Interviewer: The target is the mitochondrial RNA helicase DExH16 (SUV3) of Arabidopsis thaliana: LVEDILKVTGDDVEVHTYERLSPLVPLKVPVSSVSSIKTGDCLVTFSRKDIYAYKKTIERAGKHLCSVVYGSLPPETRTAQATRFNDETNDFDVLVASDAIGMGLNLNISRIIFSTLQKYDGSETRDLTVSEIKQIAGRAGRFQSKFPIGEVTCLHKEDLPLLHSSLKSPSPILERAGLFPTFDLLS

The starting nanobody, numbered sequentially, is: DVQLVESGGGLVQPGGSLRLSCAASGFTFMIYDVGWFRQAPGKEREFIGAIHWHGRDTWYAVSEKGRFTISRDNSKNTLYLQMNSLRPEDTAVYYCAAGQVYDYLDFESDYWGQGTLVTVSS

Backbone model:
Amino acid sequence: LVEDILKVTGDDVEVHTYERLSPLVPLKVPVSSVSSIKTGDCLVTFSRKDIYAYKKTIERAGKHLCSVVYGSLPPETRTAQATRFNDETNDFDVLVASDAIGMGLNLNISRIIFSTLQKYDGSETRDLTVSEIKQIAGRAGRFQSKFPIGEVTCLHKEDLPLLHSSLKSPSPILERAGLFPTFDLLS
Amino acid sequence: DVQLVESGGGLVQPGGSLRLSCAASGFTFMIYDVGWFRQAPGKEREFIGAIHWHGRDTWYAVSEKGRFTISRDNSKNTLYLQMNSLRPEDTAVYYCAAGQVYDYLDFESDYWGQGTLVTVSS
């Protein structure tokens, strides 16, 4: 019997509309060394200076070249950087990016690595929110892509507890209380 | 002594091409990002572009139609600027610089060359 069913009366259905289509695996081991960087990695950081500093550090180790993506890049440049990262025929196979990595780009990311779970928000340095962590981590892995299973970890083991607890928290669900995020939220 | 010495400037007709060179000495060229600037008479110095230390990544602030190409040869400690389809408005003193790329549009210069004059005129 196809449960589809039938399930259709609602109680179960609401949950399925917000779950990701591909698995995300929180790793228990940090990436503590440049030698542990591998093809398909995206190192996430939160300043342009850090993006270019990490790019240089990774490249000087001699195993990878890095594309960069951040919000203030011109759109044509952002697209070219993403295309080069996705292209299996060159050695620009690691990405160093800001939290803008989800802004309309198709990125074949195998593993998200948080350089930190704090960001400067214009007035103070603060922890990332659960929503921010989930949105960034969710960029790893894509159903029917080169990397169908995504991984996520941190550079520093001290950040892993917050990463893991954030990924286990339920996502907020908005009902029809003034905002209409998607019709899929009708659970 | 740190030195950056530009060469290859001169008079060229509109539509022509010119290749500038910048020879570096007195510092470890291969660990620096390097770039080109120009300053036309009566105007502020303008960033043209930069190339990362390994030579595989370039950024251009004045990239119109791909007329200019930056390259470097770390074995010769030399930075190049190939300029094609030159126009009278490209007339300027061209400077090379060594420093650090820290944003797509920004280059923090530690060392400067003395400049070489390019004149595009009939």
């Amino acid at each position: 019997l196809v449960e589809d069913i039938l399930k259709v009366t609602g109680d179960d259905v609401e949950v399925h509309t917000y779950e990701r289509l591909s698995p995300l695996v929180p790793l228990k081991v940090p990436v503590s060394s440049v030698s542990s960087i591998k093809t398909g990695d995206c190192l996430v950081t939160f300043s342009r200076k850090d993006i270019y500093a990490y790019k240089k550090t990774i490249e000087r180790a001699g195993k990878h070249l890095c594309s960069v993506v951040y919000g203030s890049l011109p759109p044509e440049t952002r697209t070219a950087q993403a295309t080069r990262f996705n292209d299996e025929t060159n050695d620009f196979d690691v990405l160093v990016a800001s939290d803008a990595i989800g802004m309309g780009l198709n990125l074949n990311i195998s593993r998200i690595i948080f350089s930190t779970l704090q960001k400067y928000d214009g007035s103070e340095t603060r922890d990332l929110t659960v929503s921010e962590i989930k949105q960034i981590a969710g960029r790893a892995g894509r159903f029917q892509s080169k990397f169908p299973i995504g991984e996520v970890t941190c550079l520093h083991k001290e950040d892993l507890p917050l990463l893991h607890s954030s990924l286990k928290s339920p996502s907020p669900i908005l009902e029809r209380a003034g905002l209409f995020p998607t019709f899929d939220l009708l659970s | 002594d740190v030195q950056l010495v530009e060469s290859g400037g001169g008079l060229v007709q509109p539509g022509g091409s010119l290749r500038l060179s910048c020879a570096a000495s007195g510092f470890t060229f291969m660990i620096y990002d390097v770039g080109w600037f120009r300053q036309a008479p009566g105007k502020e110095r303008e960033f043209i572009g930069a190339i990362h230390w390994h030579g595989r990544d370039t950024w251009y602030a004045v990239s119109e139609k791909g007329r200019f190409t930056i390259s470097r040869d770390n074995s010769k400690n030399t930075l190049y600027l190939q300029m094609n389809s030159l126009r009278p408005e490209d007339t300027a003193v061209y400077y090379c610089a060594a420093g650090q790329v820290y944003d797509y549009l920004d280059f923090e210069s530690d060392y400067w060359g003395q400049g070489t004059l390019v004149t595009v005129s009939s």

All structures and binding effects here are computed, with no experimental measurement behind them.

What does Tyr102Glu in the binder's CDR3 do?

Designer: It is predicted to be severely damaging. Tyr102 rests against the target's Lys49, and with glutamate the binder cannot be placed reliably. A nearby lysine is apparently not enough to make an acid suitable here. The starting design remains the baseline.

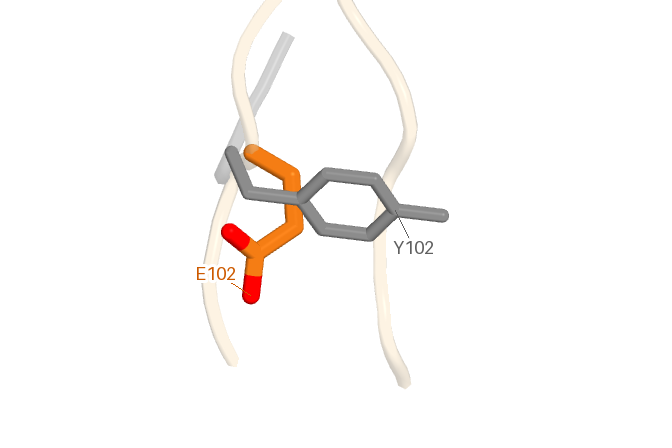
Tyr102Glu, with the old binder overlaid on the new pose and no target residue near enough to draw; close-ups show old side chains in gray, new ones in orange and target residues in blue. The close-ups each come from a single predicted structure, whose polar contacts are dashed; some don't hold up in repeat predictions, and the text doesn't count them.

Interviewer: And Met30Asp, in CDR1?

Designer: Predicted affinity increases, so this becomes the baseline. Methionine has no consistent partner, whereas aspartate grazes the target's Arg60, and the neighboring binder residue Ile31 gains a backbone hydrogen bond to target Lys56. A negative charge probably suits this basic stretch of helix.

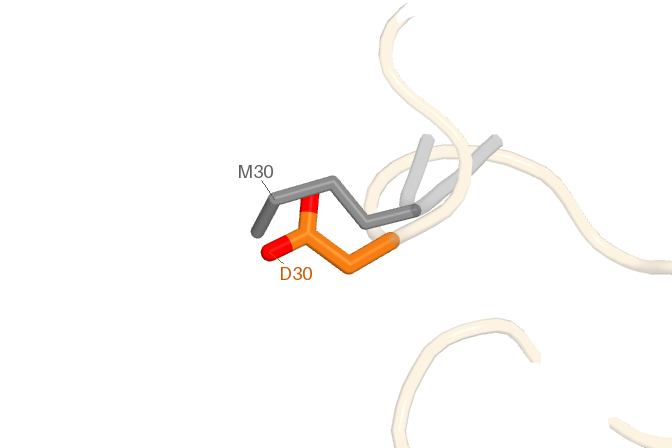
Met30Asp, with no target residue near enough to draw.

Interviewer: What about Trp53Lys, in CDR2?

Designer: That variant comes out far behind in the prediction and is dropped. Tryptophan lies across the target's Lys56, Glu59 and Arg60, while the lysine variant has no dependable pose. Losing the broad ring while bringing a positive charge toward two basic residues is a plausible cause.

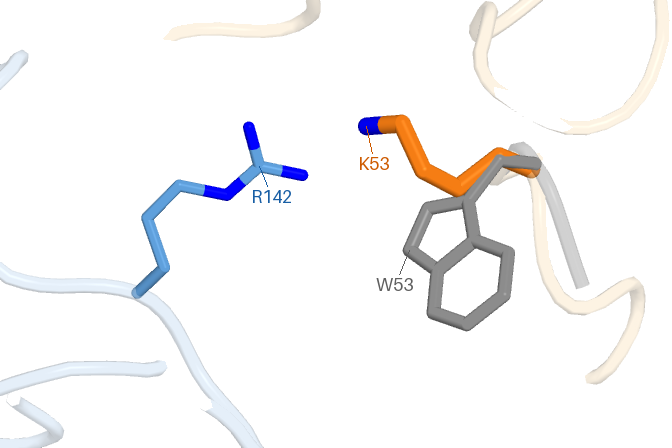
Trp53Lys, with the old binder overlaid on the new pose and target Arg142 drawn.

Interviewer: How does Ile31Val fare in CDR1?

Designer: It is predicted to be tolerated, with no real gain, so the baseline stands. Valine, one carbon smaller, keeps both the backbone hydrogen bond to target Lys56 and the contact with target Arg60. The binder's Trp59 loses touch with target Tyr52, at no evident cost.

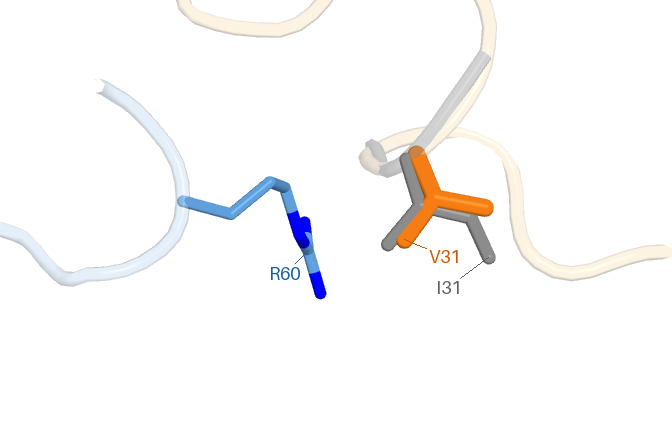
Ile31Val beside target Arg60.

Interviewer: And Ile31Glu at the same position?

Designer: This substitution is computed to be favorable and joins Asp30 in the baseline. The backbone bond to target Lys56 persists, but the packing against target Arg60 goes and no salt bridge appears. The contacts alone don't explain the gain, though longer-range attraction to those basic residues might.

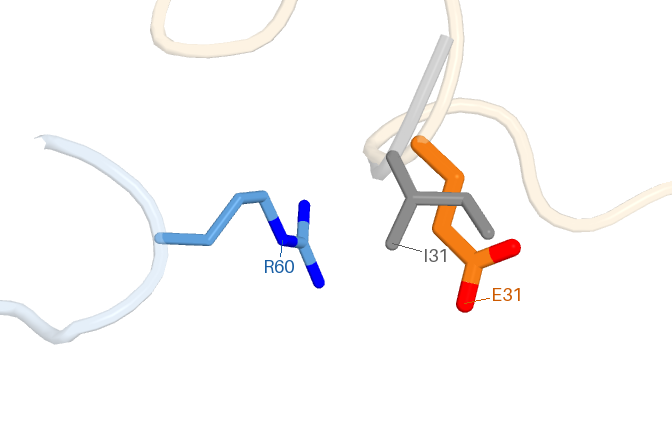
Ile31Glu beside target Arg60.

Interviewer: What happens when Trp53Glu is paired with Tyr104Val in CDR3?

Designer: Predicted affinity is about unchanged, and neither is kept. Glu53 trades the ring's packing for salt bridges to target Lys56 and Arg60. Val104 retains the backbone hydrogen bond to target Tyr70 and the contact with Leu73, but no longer reaches Pro74. Among other shifts, the binder's Trp59 leaves target Tyr52 and Val68. Gains and losses may cancel, but the two substitutions cannot be judged separately.

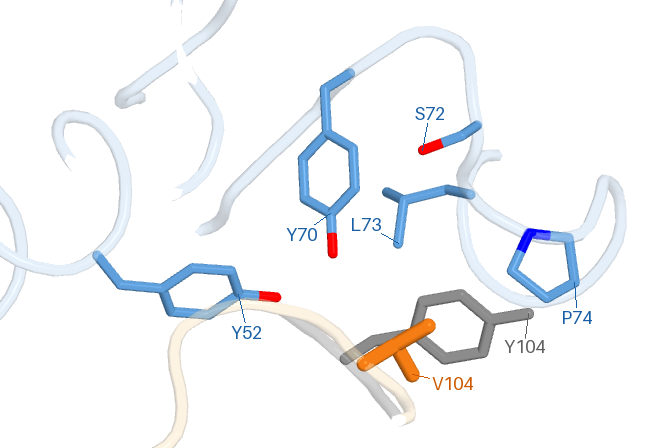
Tyr104Val among target Tyr52, Tyr70, Ser72, Leu73 and Pro74.

Interviewer: What does His52Trp do in CDR2?

Designer: It comes out ahead in the prediction and is carried forward. Both rings sit against the target's Tyr52 and Lys55, so the larger indole may simply cover that aromatic ring and the lysine's hydrocarbon stem more fully. The gain comes even though binder Tyr102 loses its contact with target Lys49.

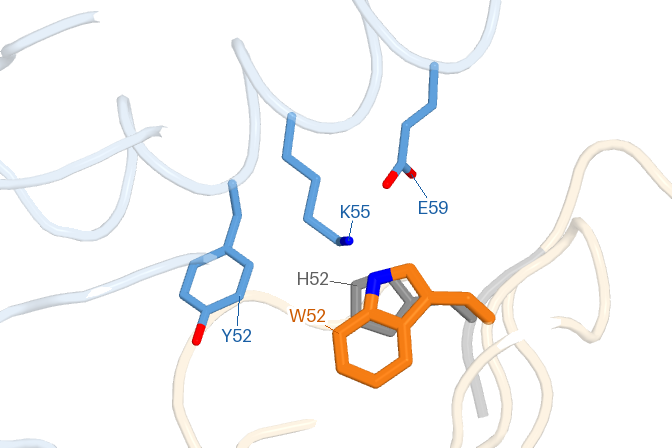
His52Trp with target Tyr52, Lys55 and Glu59.

Interviewer: How about Val101His, in CDR3?

Designer: Predicted affinity decreases, so valine stays. Valine nestles against target Tyr52, which histidine only brushes. Some contacts appear elsewhere, including a salt bridge from binder Asp33 to target Lys56, but CDR2 loses contacts with target Tyr52, Leu65 and Phe92. The more polar ring is probably a poorer partner for the tyrosine.

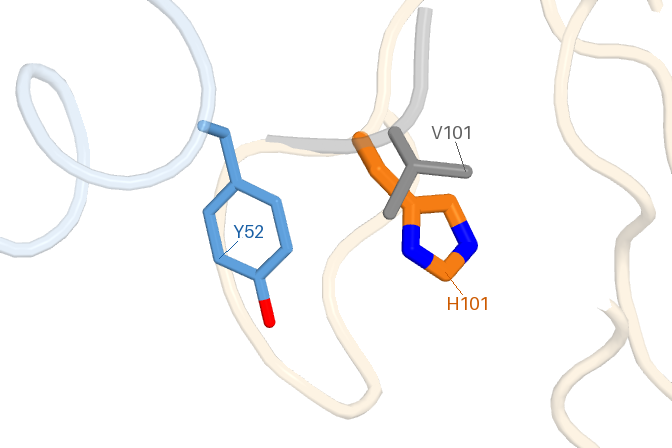
Val101His next to target Tyr52.

Interviewer: And Val101Tyr?

Designer: It is computed to be strongly unfavorable and is set aside. Position 101 gives up its packing on target Tyr52 and makes a backbone hydrogen bond to target Lys56. CDR2 loses packing against target Glu59, Val68 and Phe92, and binder Asp57 ends up near the like-charged target Glu59. This suggests that accommodating tyrosine disturbs the wider interface.

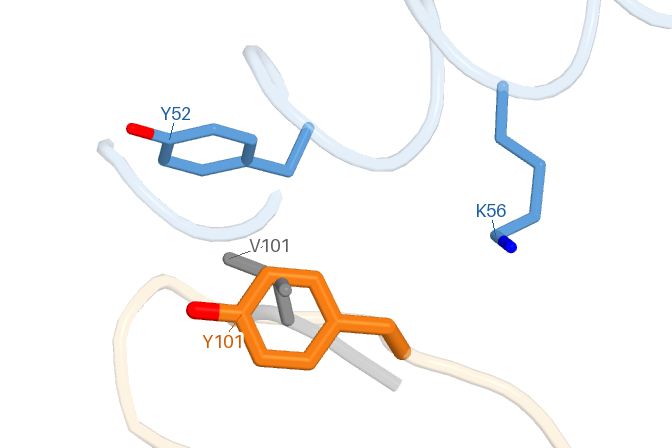
Val101Tyr with target Tyr52 and Lys56.

Interviewer: What about Val101Phe?

Designer: It comes out level in the prediction, leaving the baseline as it is. Phenylalanine preserves the packing on target Tyr52, while the hydrogen bond to target Glu59 passes from binder His54 to Trp53. Size alone therefore seems not to be the obstacle at 101. Phenylalanine differs from tyrosine only by lacking the hydroxyl, which points to a preference for nonpolar side chains.

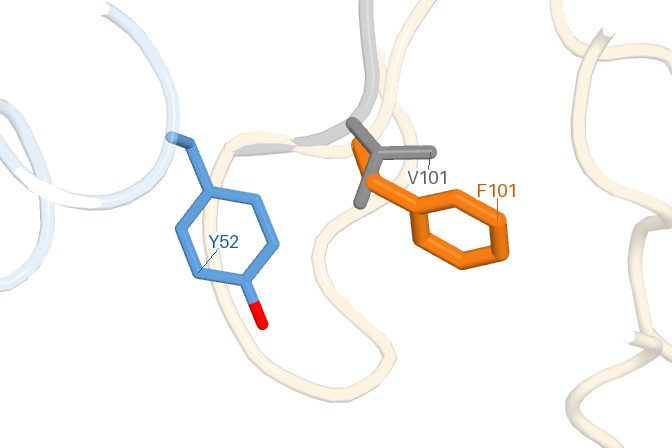
Val101Phe next to target Tyr52.

Interviewer: What does Tyr102Val do?

Designer: It is predicted to be advantageous and enters the baseline. By now the tyrosine only skims target Arg48 and Tyr52, and valine keeps just a light touch on Tyr52, so contacts offer little explanation. A compact, branched side chain may suit the loop better than a large ring with little to rest on.

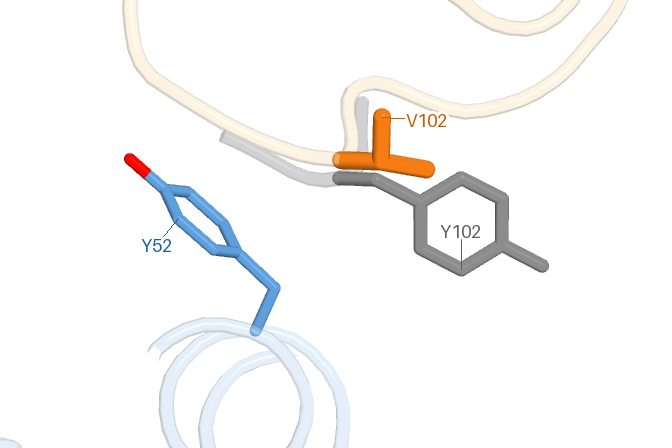
Tyr102Val near target Tyr52.

Interviewer: And His54Lys, in CDR2?

Designer: Predicted affinity probably decreases, so histidine is retained. Lysine still lies against target Glu59 and Leu65, but it loses histidine's hydrogen bond to Glu59 and forms no salt bridge in return. Binder Trp52 picks up a bond to that glutamate, while binder Glu31 loses its hold on target Arg60. The losses may outweigh the gains.

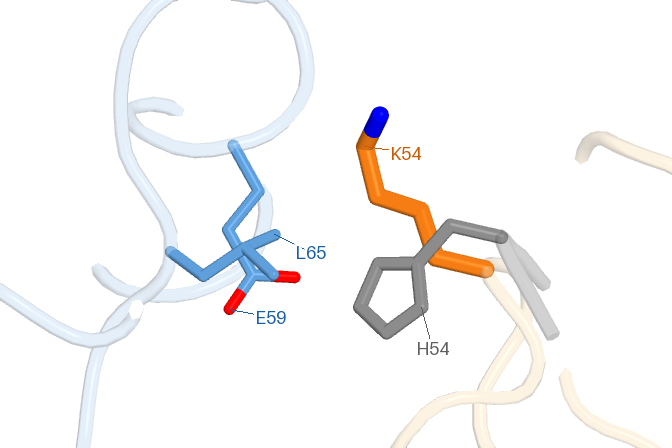
His54Lys with target Glu59 and Leu65.

Interviewer: How do Trp53Tyr and the CDR3 substitution Asp103Trp fare together?

Designer: The pair is predicted to be highly damaging, and neither is adopted. Tyr53 keeps the contacts with target Glu59 and Arg60, adding one with Lys56 and a hydrogen bond to Glu59. Trp103 still leans on target Arg48 but forfeits aspartate's salt bridge to it and the hydrogen bond to target Tyr70. That loss is a likely contributor, although this variant cannot apportion the blame.

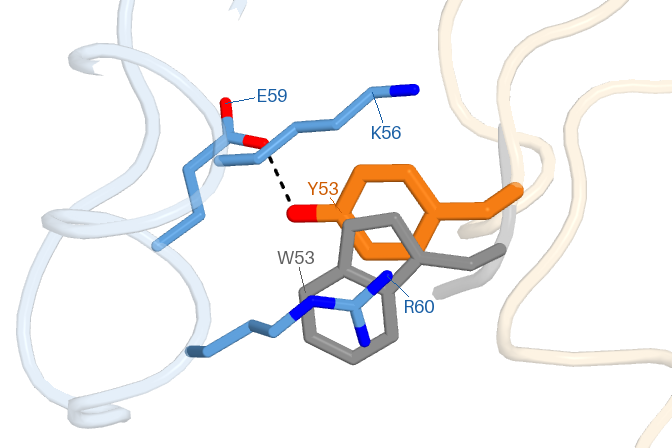
Trp53Tyr with target Lys56, Glu59 and Arg60.

Interviewer: And Asp103Val alone?

Designer: It is computed to be unfavorable, so aspartate stays. Valine contacts target Arg48 and Tyr52, but the salt bridge and hydrogen bond disappear again, along with the backbone bond from binder Tyr104 to target Tyr70. Nonpolar packing and new salt bridges elsewhere seem unable to replace that polar network.

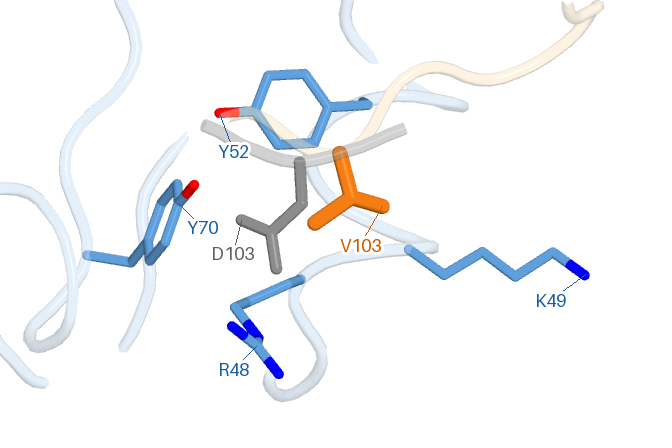
Asp103Val among target Arg48, Lys49, Tyr52 and Tyr70.

Interviewer: Which design ranks highest overall?

Designer: The one carrying Met30Asp, Ile31Glu, His52Trp and Tyr102Val comes out far ahead of the start in the prediction, with a confidently modelled interface: DVQLVESGGGLVQPGGSLRLSCAASGFTFDEYDVGWFRQAPGKEREFIGAIWWHGRDTWYAVSEKGRFTISRDNSKNTLYLQMNSLRPEDTAVYYCAAGQVVDYLDFESDYWGQGTLVTVSS

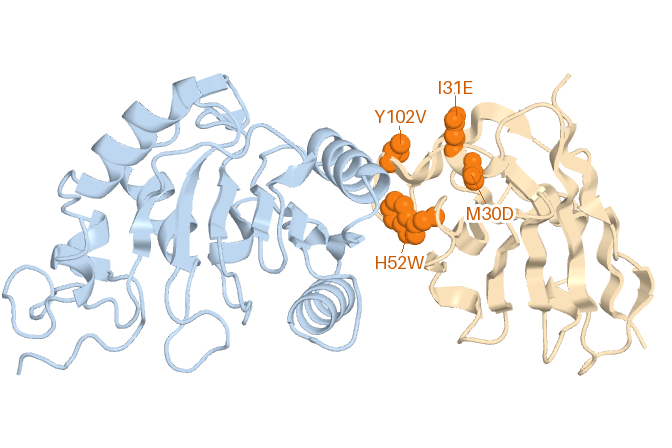
The final complex, with the target in pale blue, the binder in pale orange and the side chains that differ from the start as orange spheres.

Interviewer: What does this target want from a binder?

Designer: The predictions favor acidic residues at binder positions 30 and 31, near the target's Lys56 and Arg60. In CDR2 they favor broad rings against the helix, with Trp52 on target Tyr52 and Lys55, Trp53 on target Glu59 and Arg60, and probably His54 for its hydrogen bond. The binder's Arg56 and Asp57, never varied, add modelled salt bridges to target Asp91 and Arg84, respectively.

In CDR3 they favor a nonpolar side chain at 101, a compact valine at 102 and aspartate at 103 to engage target Arg48 and Tyr70, supported by a backbone hydrogen bond at 104. They argue against lysine at 53 and probably 54, polar rings at 101, glutamate at 102, and exchanging Asp103 for a hydrophobic residue.